Antibody side chains at the helical face of fatty acid-binding protein 5

The starting design is an antibody Fv that sits over a helix of fatty acid-binding protein 5 and the loops beside it. Every structure and outcome here comes from a predictive model, and no binding has been measured.

The target sequence: MASLKDLEGKWRLMESHGFEEYMKELGVGLALRKMAAMAKPDCIITCDGNNITVKTESTVKTTVFSCNLGEKFDETTADGRKTETVCTFQDGALVQHQQWDGKESTITRKLKDGKMIVECVMNNATCTRVYEKVQ

The starting design: VH: QVQLVQSGAEVKKPGASVKVSCKASGYTSTNAYIHWVRQAPGQGLEWMGYIGVGASDIEYNQKFKDRVTMTRDTSTSTVYMELSSLRSEDTAVYYCARWILLDGSIDYWGQGTLVTVSS VL: DVVMTQSPLSLPVTLGQPASISCRSSQSLDNGLIGNFLHWFQQRPGQSPRRLIYKASNLDSGVPDRFSGSGSGTDFTLKISRVEAEDVGVYYCSQDYSDAITFGGGTKVEIK

Computed backbone of the complex, before any changes:
Amino acid sequence: MASLKDLEGKWRLMESHGFEEYMKELGVGLALRKMAAMAKPDCIITCDGNNITVKTESTVKTTVFSCNLGEKFDETTADGRKTETVCTFQDGALVQHQQWDGKESTITRKLKDGKMIVECVMNNATCTRVYEKVQ
Amino acid sequence: QVQLVQSGAEVKKPGASVKVSCKASGYTSTNAYIHWVRQAPGQGLEWMGYIGVGASDIEYNQKFKDRVTMTRDTSTSTVYMELSSLRSEDTAVYYCARWILLDGSIDYWGQGTLVTVSS
Amino acid sequence: DVVMTQSPLSLPVTLGQPASISCRSSQSLDNGLIGNFLHWFQQRPGQSPRRLIYKASNLDSGVPDRFSGSGSGTDFTLKISRVEAEDVGVYYCSQDYSDAITFGGGTKVEIK
């Protein structure tokens, strides 16, 4: 079973399924959905004990957050939402739970067959994005 | 030169349907998004939806979603907007408009098609 | 839906004088990296709308430089430095930041 340390590193997006549908459920407009769908971001994860930093770099937006596992923090998402977010490590996965305006979304990152599988869920929309390790 | 040429004016009775065409010419993009926007007499602009590259790349304004259908014929560079169950308040000029990704905006409008719904 | 509020609704102007039109959105239209998804269109009497400005401040090709756009986030302004007779018409702001395009109610520019 993977540990949090196994998610550490630089990851590059290789596959994306359902991302536009997820972004549409979030309320993201046509321009941003199309630009984001064409992007191939890198995700950089670093861990220092219970502190994690997740940086996502793309031609559309660069975002960074740092937090301690289990502790609520304020996040500004790539699409401009201001969320209350909690990250936990559960069943081999880093789970990022976002809440805003009575709504919620969950982003789950886990290792499978040497790849990082990212699942994004809001309501009935589910997105799967597959990243491969760069270095 | 970019052109969006729409079909001619139509007069319909309440309860009927209308299908407006929009033929694109003068640019080589095969992936253009076409939006439909209507304007009732003396009123502002109301977005109805868009149709994009693939048949499933379609979005409708919730107000019209049960009555509007947009289709595309790529062999003729033509898109269609069909509005069913017409009412008198559907009397309007219907515009097709090109949306381009680079600008993130509608950049060119067709000449408009007047649809009059009267008994 | 994002509500777009324009003011004034009617703007009588003297030829050669400046004009200013305000547009406000109910939420921010700013992406941060790629700009503000706020656009301006002109509709002359009896004609289709014509794009003037896209992403708040980019002047469209063929639009005279007496037109300019400014603003960010929720507050935007279209300015005409010296109004000419051909500028008569209705001006609309629009946003496509959200999943549905919405337009302002329009500002009618007339020569007084």

Numbering runs sequentially along each chain, rather than by an antibody scheme. Binder residues carry VH or VL, and all others are the target's.

VH Tyr33, Tyr50, Trp99 and Leu101 gather around the helix at Leu30, Ala31, Lys34 and Met35, while VH Asp57 and Glu59 form salt bridges with Lys34 and Lys24. VL CDR1 covers Ala31, Leu32 and Met35 and reaches Val60 and Lys61, and VL Tyr97 hydrogen-bonds to the backbone of Gly29 and Asp79. Each candidate is built on and compared with the best design so far, which we call the template.

We begin with VH Tyr50 to Lys, which the calculation disfavors. This CDR2 tyrosine lies against Leu30 and hydrogen-bonds to Arg33, whereas the lysine candidate cannot be placed reliably. Losing the ring and bringing a positive charge near an arginine could both contribute.

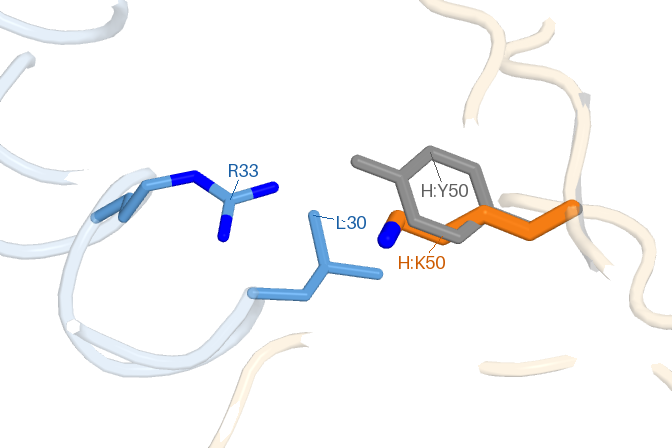
VH Tyr50 to Lys, overlaid on the template's pose near Leu30 and Arg33, with the old side chain gray, the new one orange and target residues blue. The close-ups each come from a single predicted structure, whose polar contacts are dashed; the discussion ignores those that don't recur across predictions.

VL Ile34 to Leu, in CDR1, makes no appreciable difference. The side chain keeps Met35 and trades Leu32 for Val60, plausibly one hydrophobic contact as good as another. The template stays.

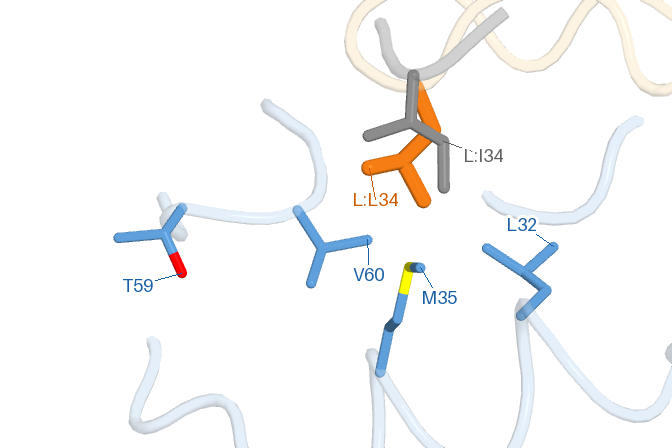
VL Ile34 to Leu, with Leu32, Met35 and Val60.

With VL Asn31 to Trp, also in CDR1, the calculation is again indifferent. The indole keeps Leu32 and reaches Val60 and Asp79, but a backbone hydrogen bond to Lys61 goes, as does the salt bridge from VH Glu59 to Lys24. Gains and losses may cancel.

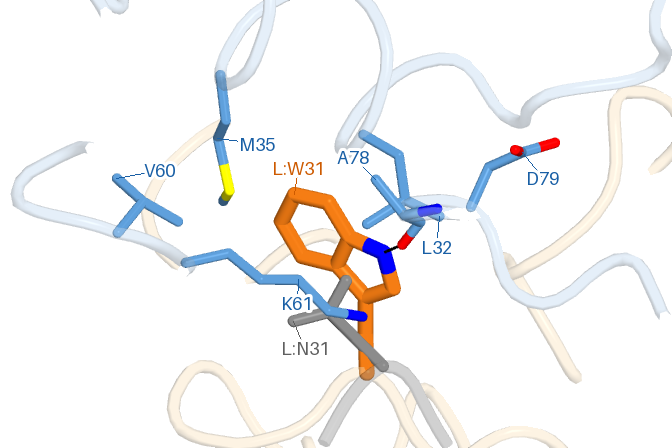
VL Asn31 to Trp, with Leu32, Val60, Lys61 and Asp79.

Now we pair VL Asn31 to Tyr with VL Asp99 to Ile, and the calculation strongly favors the result. The tyrosine rests against Leu32, Ala36 and Lys61. In CDR3, where the aspartate only grazed the target, isoleucine settles against Lys24 and Gly27 and makes a main-chain hydrogen bond with Gly27. VH Asp57 also switches from Lys34 to Lys24 and Arg33. This comparison cannot divide the credit, and both replacements enter the template.

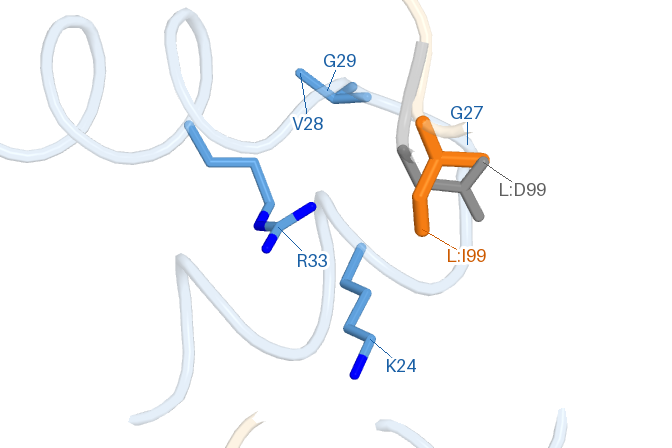
VL Asp99 to Ile, with Lys24, Gly27, Val28, Gly29 and Arg33.

VH Asp57 to Asn is disfavored. The CDR2 aspartate bridges Lys24 and Arg33, while the neutral amide holds no lasting contact. Since the two are nearly the same size, charge is the likely issue.

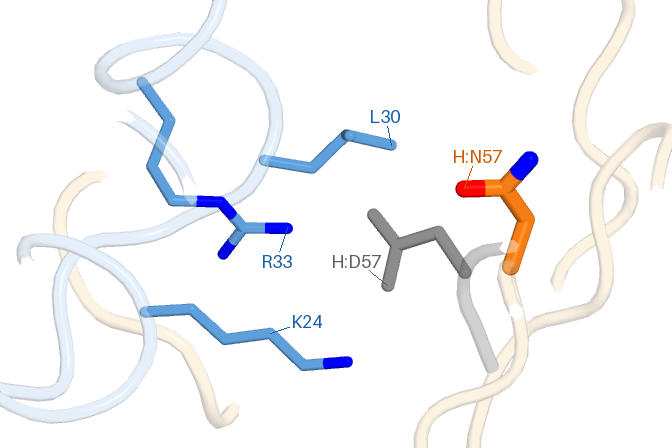
VH Asp57 to Asn, with Lys24, Leu30 and Arg33.

VL Phe37 to Tyr is heavily disfavored by the calculation. The CDR1 ring still meets Ala31 and Leu32 but loses Met35, and VH Asp57 lets go of Arg33. A hydroxyl is probably hard to accommodate against this nonpolar stretch of helix.

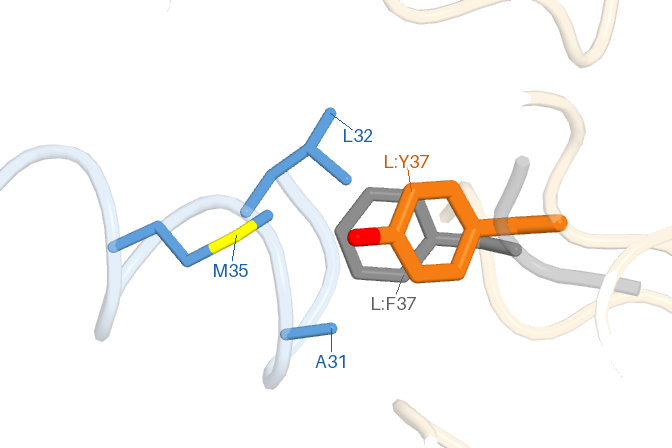
VL Phe37 to Tyr, with Ala31, Leu32 and Met35.

Next comes VL Leu33 to Lys, which the calculation favors. Both CDR1 residues lean on Val60 and share a main-chain hydrogen bond with it, so the contacts do not explain the gain. The lysine joins the template.

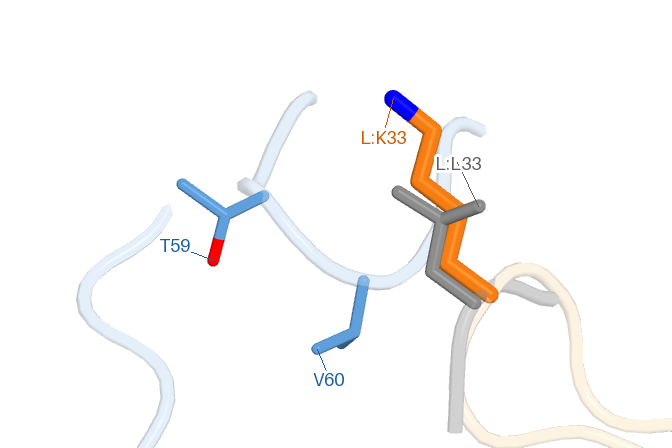
VL Leu33 to Lys, with Thr59 and Val60.

Returning VL Ile99 to Asp is strongly disfavored. The hydrogen bond to Gly27 survives, but the contact with Lys24 disappears, and both VH Asp57 and VH Glu59 lose their salt bridges to that lysine. Here the isoleucine is tested alone, and it matters. Its hydrocarbon may hold the stem of Lys24 where the VH acids can reach the charged tip.

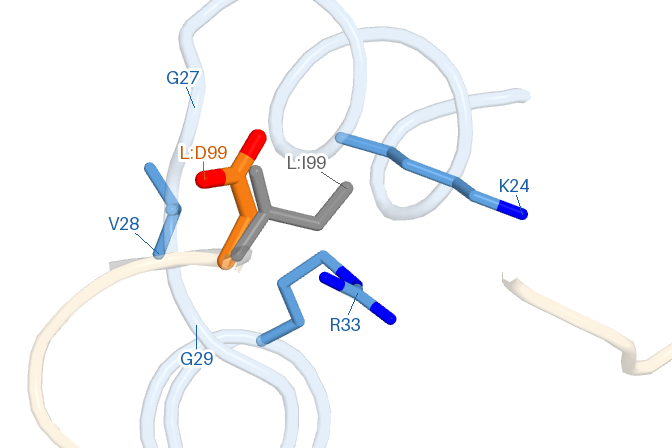
VL Ile99 to Asp, with Lys24, Gly27, Val28, Gly29 and Arg33.

The calculation disfavors VH Gly104 to Ala, in CDR3. Either residue only brushes Ala31 and Met35, yet with alanine VH Asp57 loses its salt bridges and VH Trp99 leaves Lys34. The effect may be indirect, through the shape of the loop.

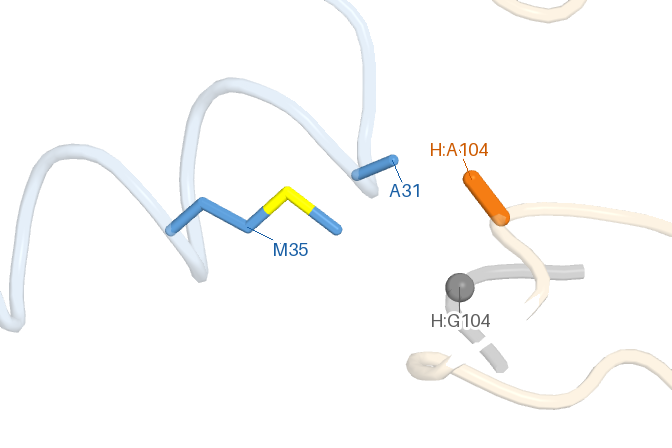
VH Gly104 to Ala, with Ala31 and Met35.

Combining VH Tyr33 to Phe with VH Trp99 to Pro leaves the assessment about level. In CDR1, phenylalanine keeps Leu30 and Lys34 but lacks the hydrogen bond to Lys34. In CDR3, proline gives up the tryptophan's contacts with Leu30, Ala31 and Lys34. Why these losses cost so little is unclear, and neither replacement is kept.

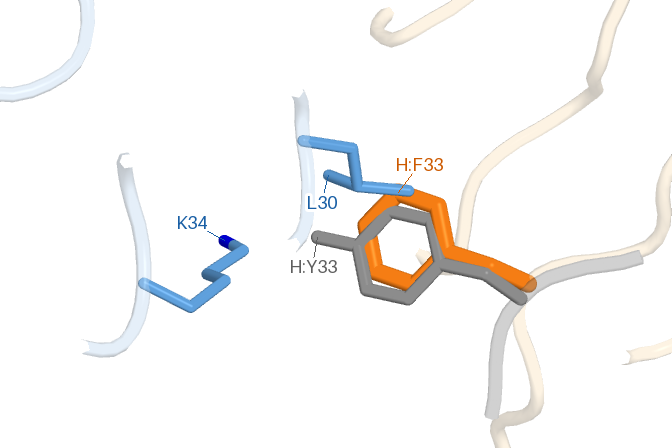
VH Tyr33 to Phe, with Leu30 and Lys34.

Together, VH Leu101 to Tyr and VL Lys33 to Trp are disfavored. The CDR3 tyrosine extends from Lys34 to Met35 and Met38, while the tryptophan retains the lysine's contacts with Val60. Touching more of the target is no guarantee of improvement, and we cannot tell which replacement is responsible.

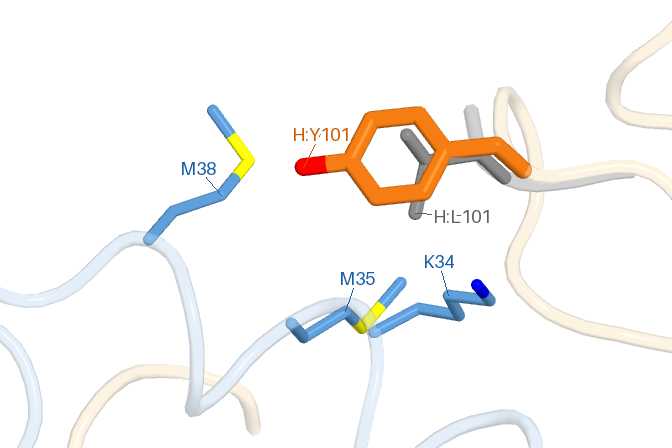
VH Leu101 to Tyr, with Lys34, Met35 and Met38.

For VL Gly32 to Arg, in CDR1, the calculation is sharply unfavorable. Glycine only skims Val60 and Lys61, whereas arginine presses against Lys61. Across the interface, VH Tyr50 loses Leu30 and VH Trp99 loses Lys34. Bulk, repulsion between like charges or lost backbone freedom could be shifting the pose.

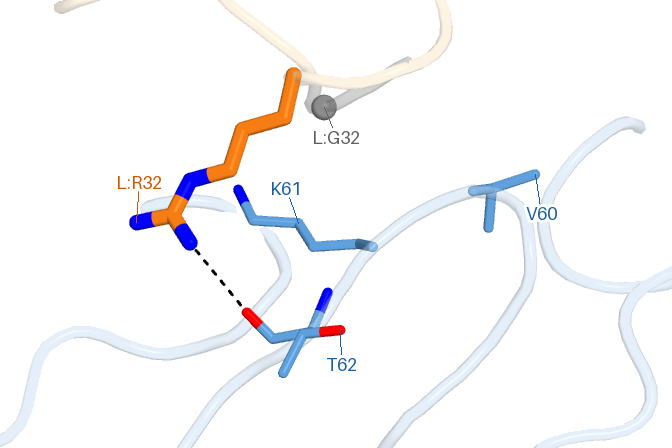
VL Gly32 to Arg, with Val60, Lys61 and Thr62.

VH Trp99 to Phe is favored by the calculation and passes into the template. The smaller ring keeps Leu30 and Ala31 and releases Lys34. It may fit the helix more comfortably, though no new contact accounts for the gain.

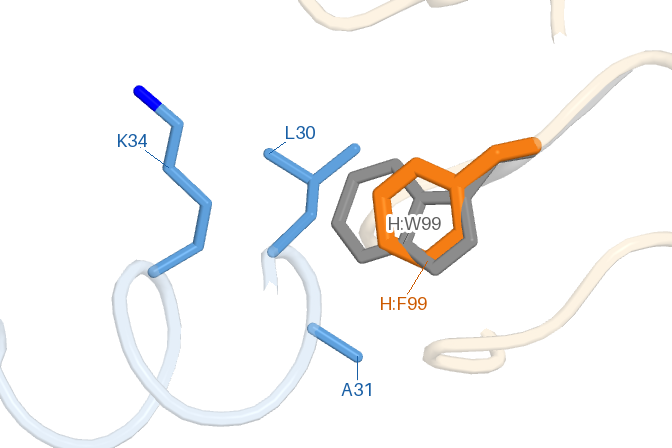
VH Trp99 to Phe, with Leu30, Ala31 and Lys34.

VL Ala56 to Gly is neither favored nor disfavored. This CDR2 position makes no sustained contact with the target in either form, and alanine stays.

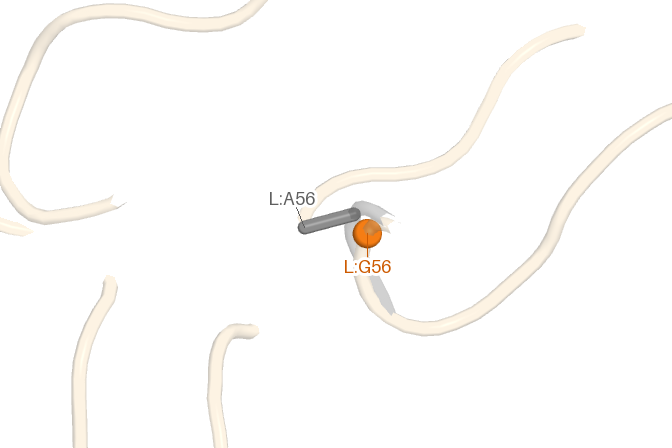
VL Ala56 to Gly, with no target residue near enough to show.

VL Tyr97 to Phe also comes out about even. The CDR3 residue keeps Leu32, Asp79 and its main-chain bond to Gly29, losing the hydroxyl's bond to the Asp79 backbone. That bond seems dispensable, but the template retains tyrosine.

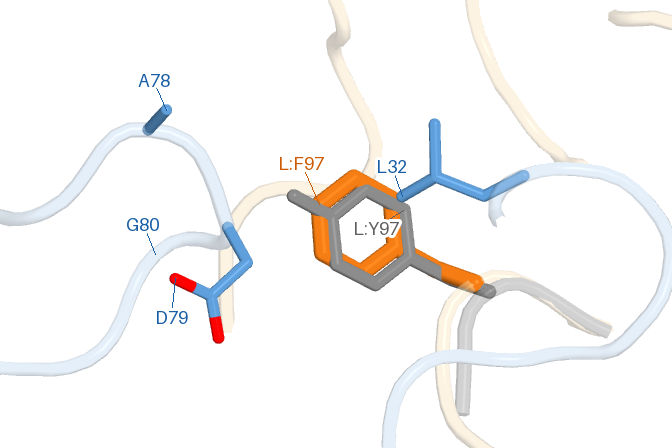
VL Tyr97 to Phe, with Leu32, Ala78, Asp79 and Gly80.

VH Leu102 to Pro, in CDR3, has little effect on the calculation. Proline reaches Met35, where leucine had no regular partner, but VH Phe99 slips off Leu30 and Ala31. The exchange appears to balance, and it is not adopted.

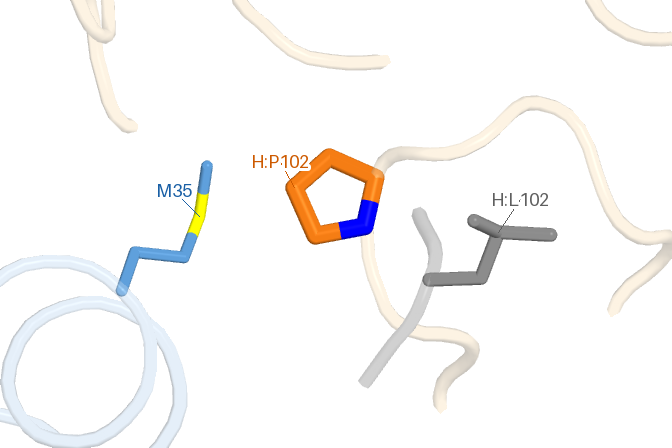
VH Leu102 to Pro near Met35, with the earlier binder overlaid on the new pose.

VH Tyr33 to Ser with VH Gly104 to Asp is disfavored by a wide margin. Serine loses Lys34 and scarcely reaches Leu30, the aspartate finds no stable partner, and VH Asp57 loses its salt bridges. Either the missing ring or the loss of glycine could be responsible.

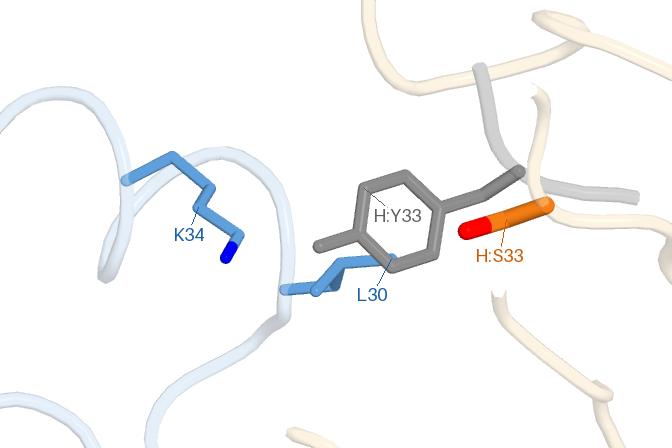
VH Tyr33 to Ser, with Leu30 and Lys34.

The best design overall therefore carries VL Asn31 to Tyr, VL Leu33 to Lys, VL Asp99 to Ile and VH Trp99 to Phe. The calculation strongly favors it over the start and models its interface with confidence.

Its sequence: VH: QVQLVQSGAEVKKPGASVKVSCKASGYTSTNAYIHWVRQAPGQGLEWMGYIGVGASDIEYNQKFKDRVTMTRDTSTSTVYMELSSLRSEDTAVYYCARFILLDGSIDYWGQGTLVTVSS VL: DVVMTQSPLSLPVTLGQPASISCRSSQSLDYGKIGNFLHWFQQRPGQSPRRLIYKASNLDSGVPDRFSGSGSGTDFTLKISRVEAEDVGVYYCSQDYSIAITFGGGTKVEIK

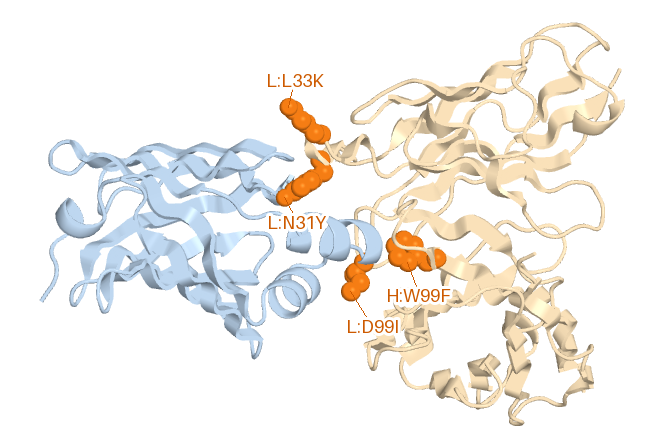
The final complex, with the target pale blue, the binder pale orange and side chains that differ from the start as orange spheres.

What does this target want from a binder? The predictions favor ring side chains around the helix from Leu30 to Ala36: tyrosine at VH 50, and phenylalanine at VH 99 and VL 37. Rings also appear suitable at VH 33, VL 31 and VL 97, although the first two were never shown to help on their own. Around Lys24 and Arg33, the predictions favor an acid at VH 57, with VH Glu59 alongside, and the nonpolar isoleucine at VL 99. Beside Val60, they prefer lysine to leucine at VL 33 and accept either isoleucine or leucine at VL 34.

They argue against lysine at VH 50, a neutral amide at VH 57, a hydroxyl on the VL 37 ring and aspartate at VL 99. They also favor keeping the glycines at VL 32 and VH 104, which hardly touch the target but may let their loops fit around it.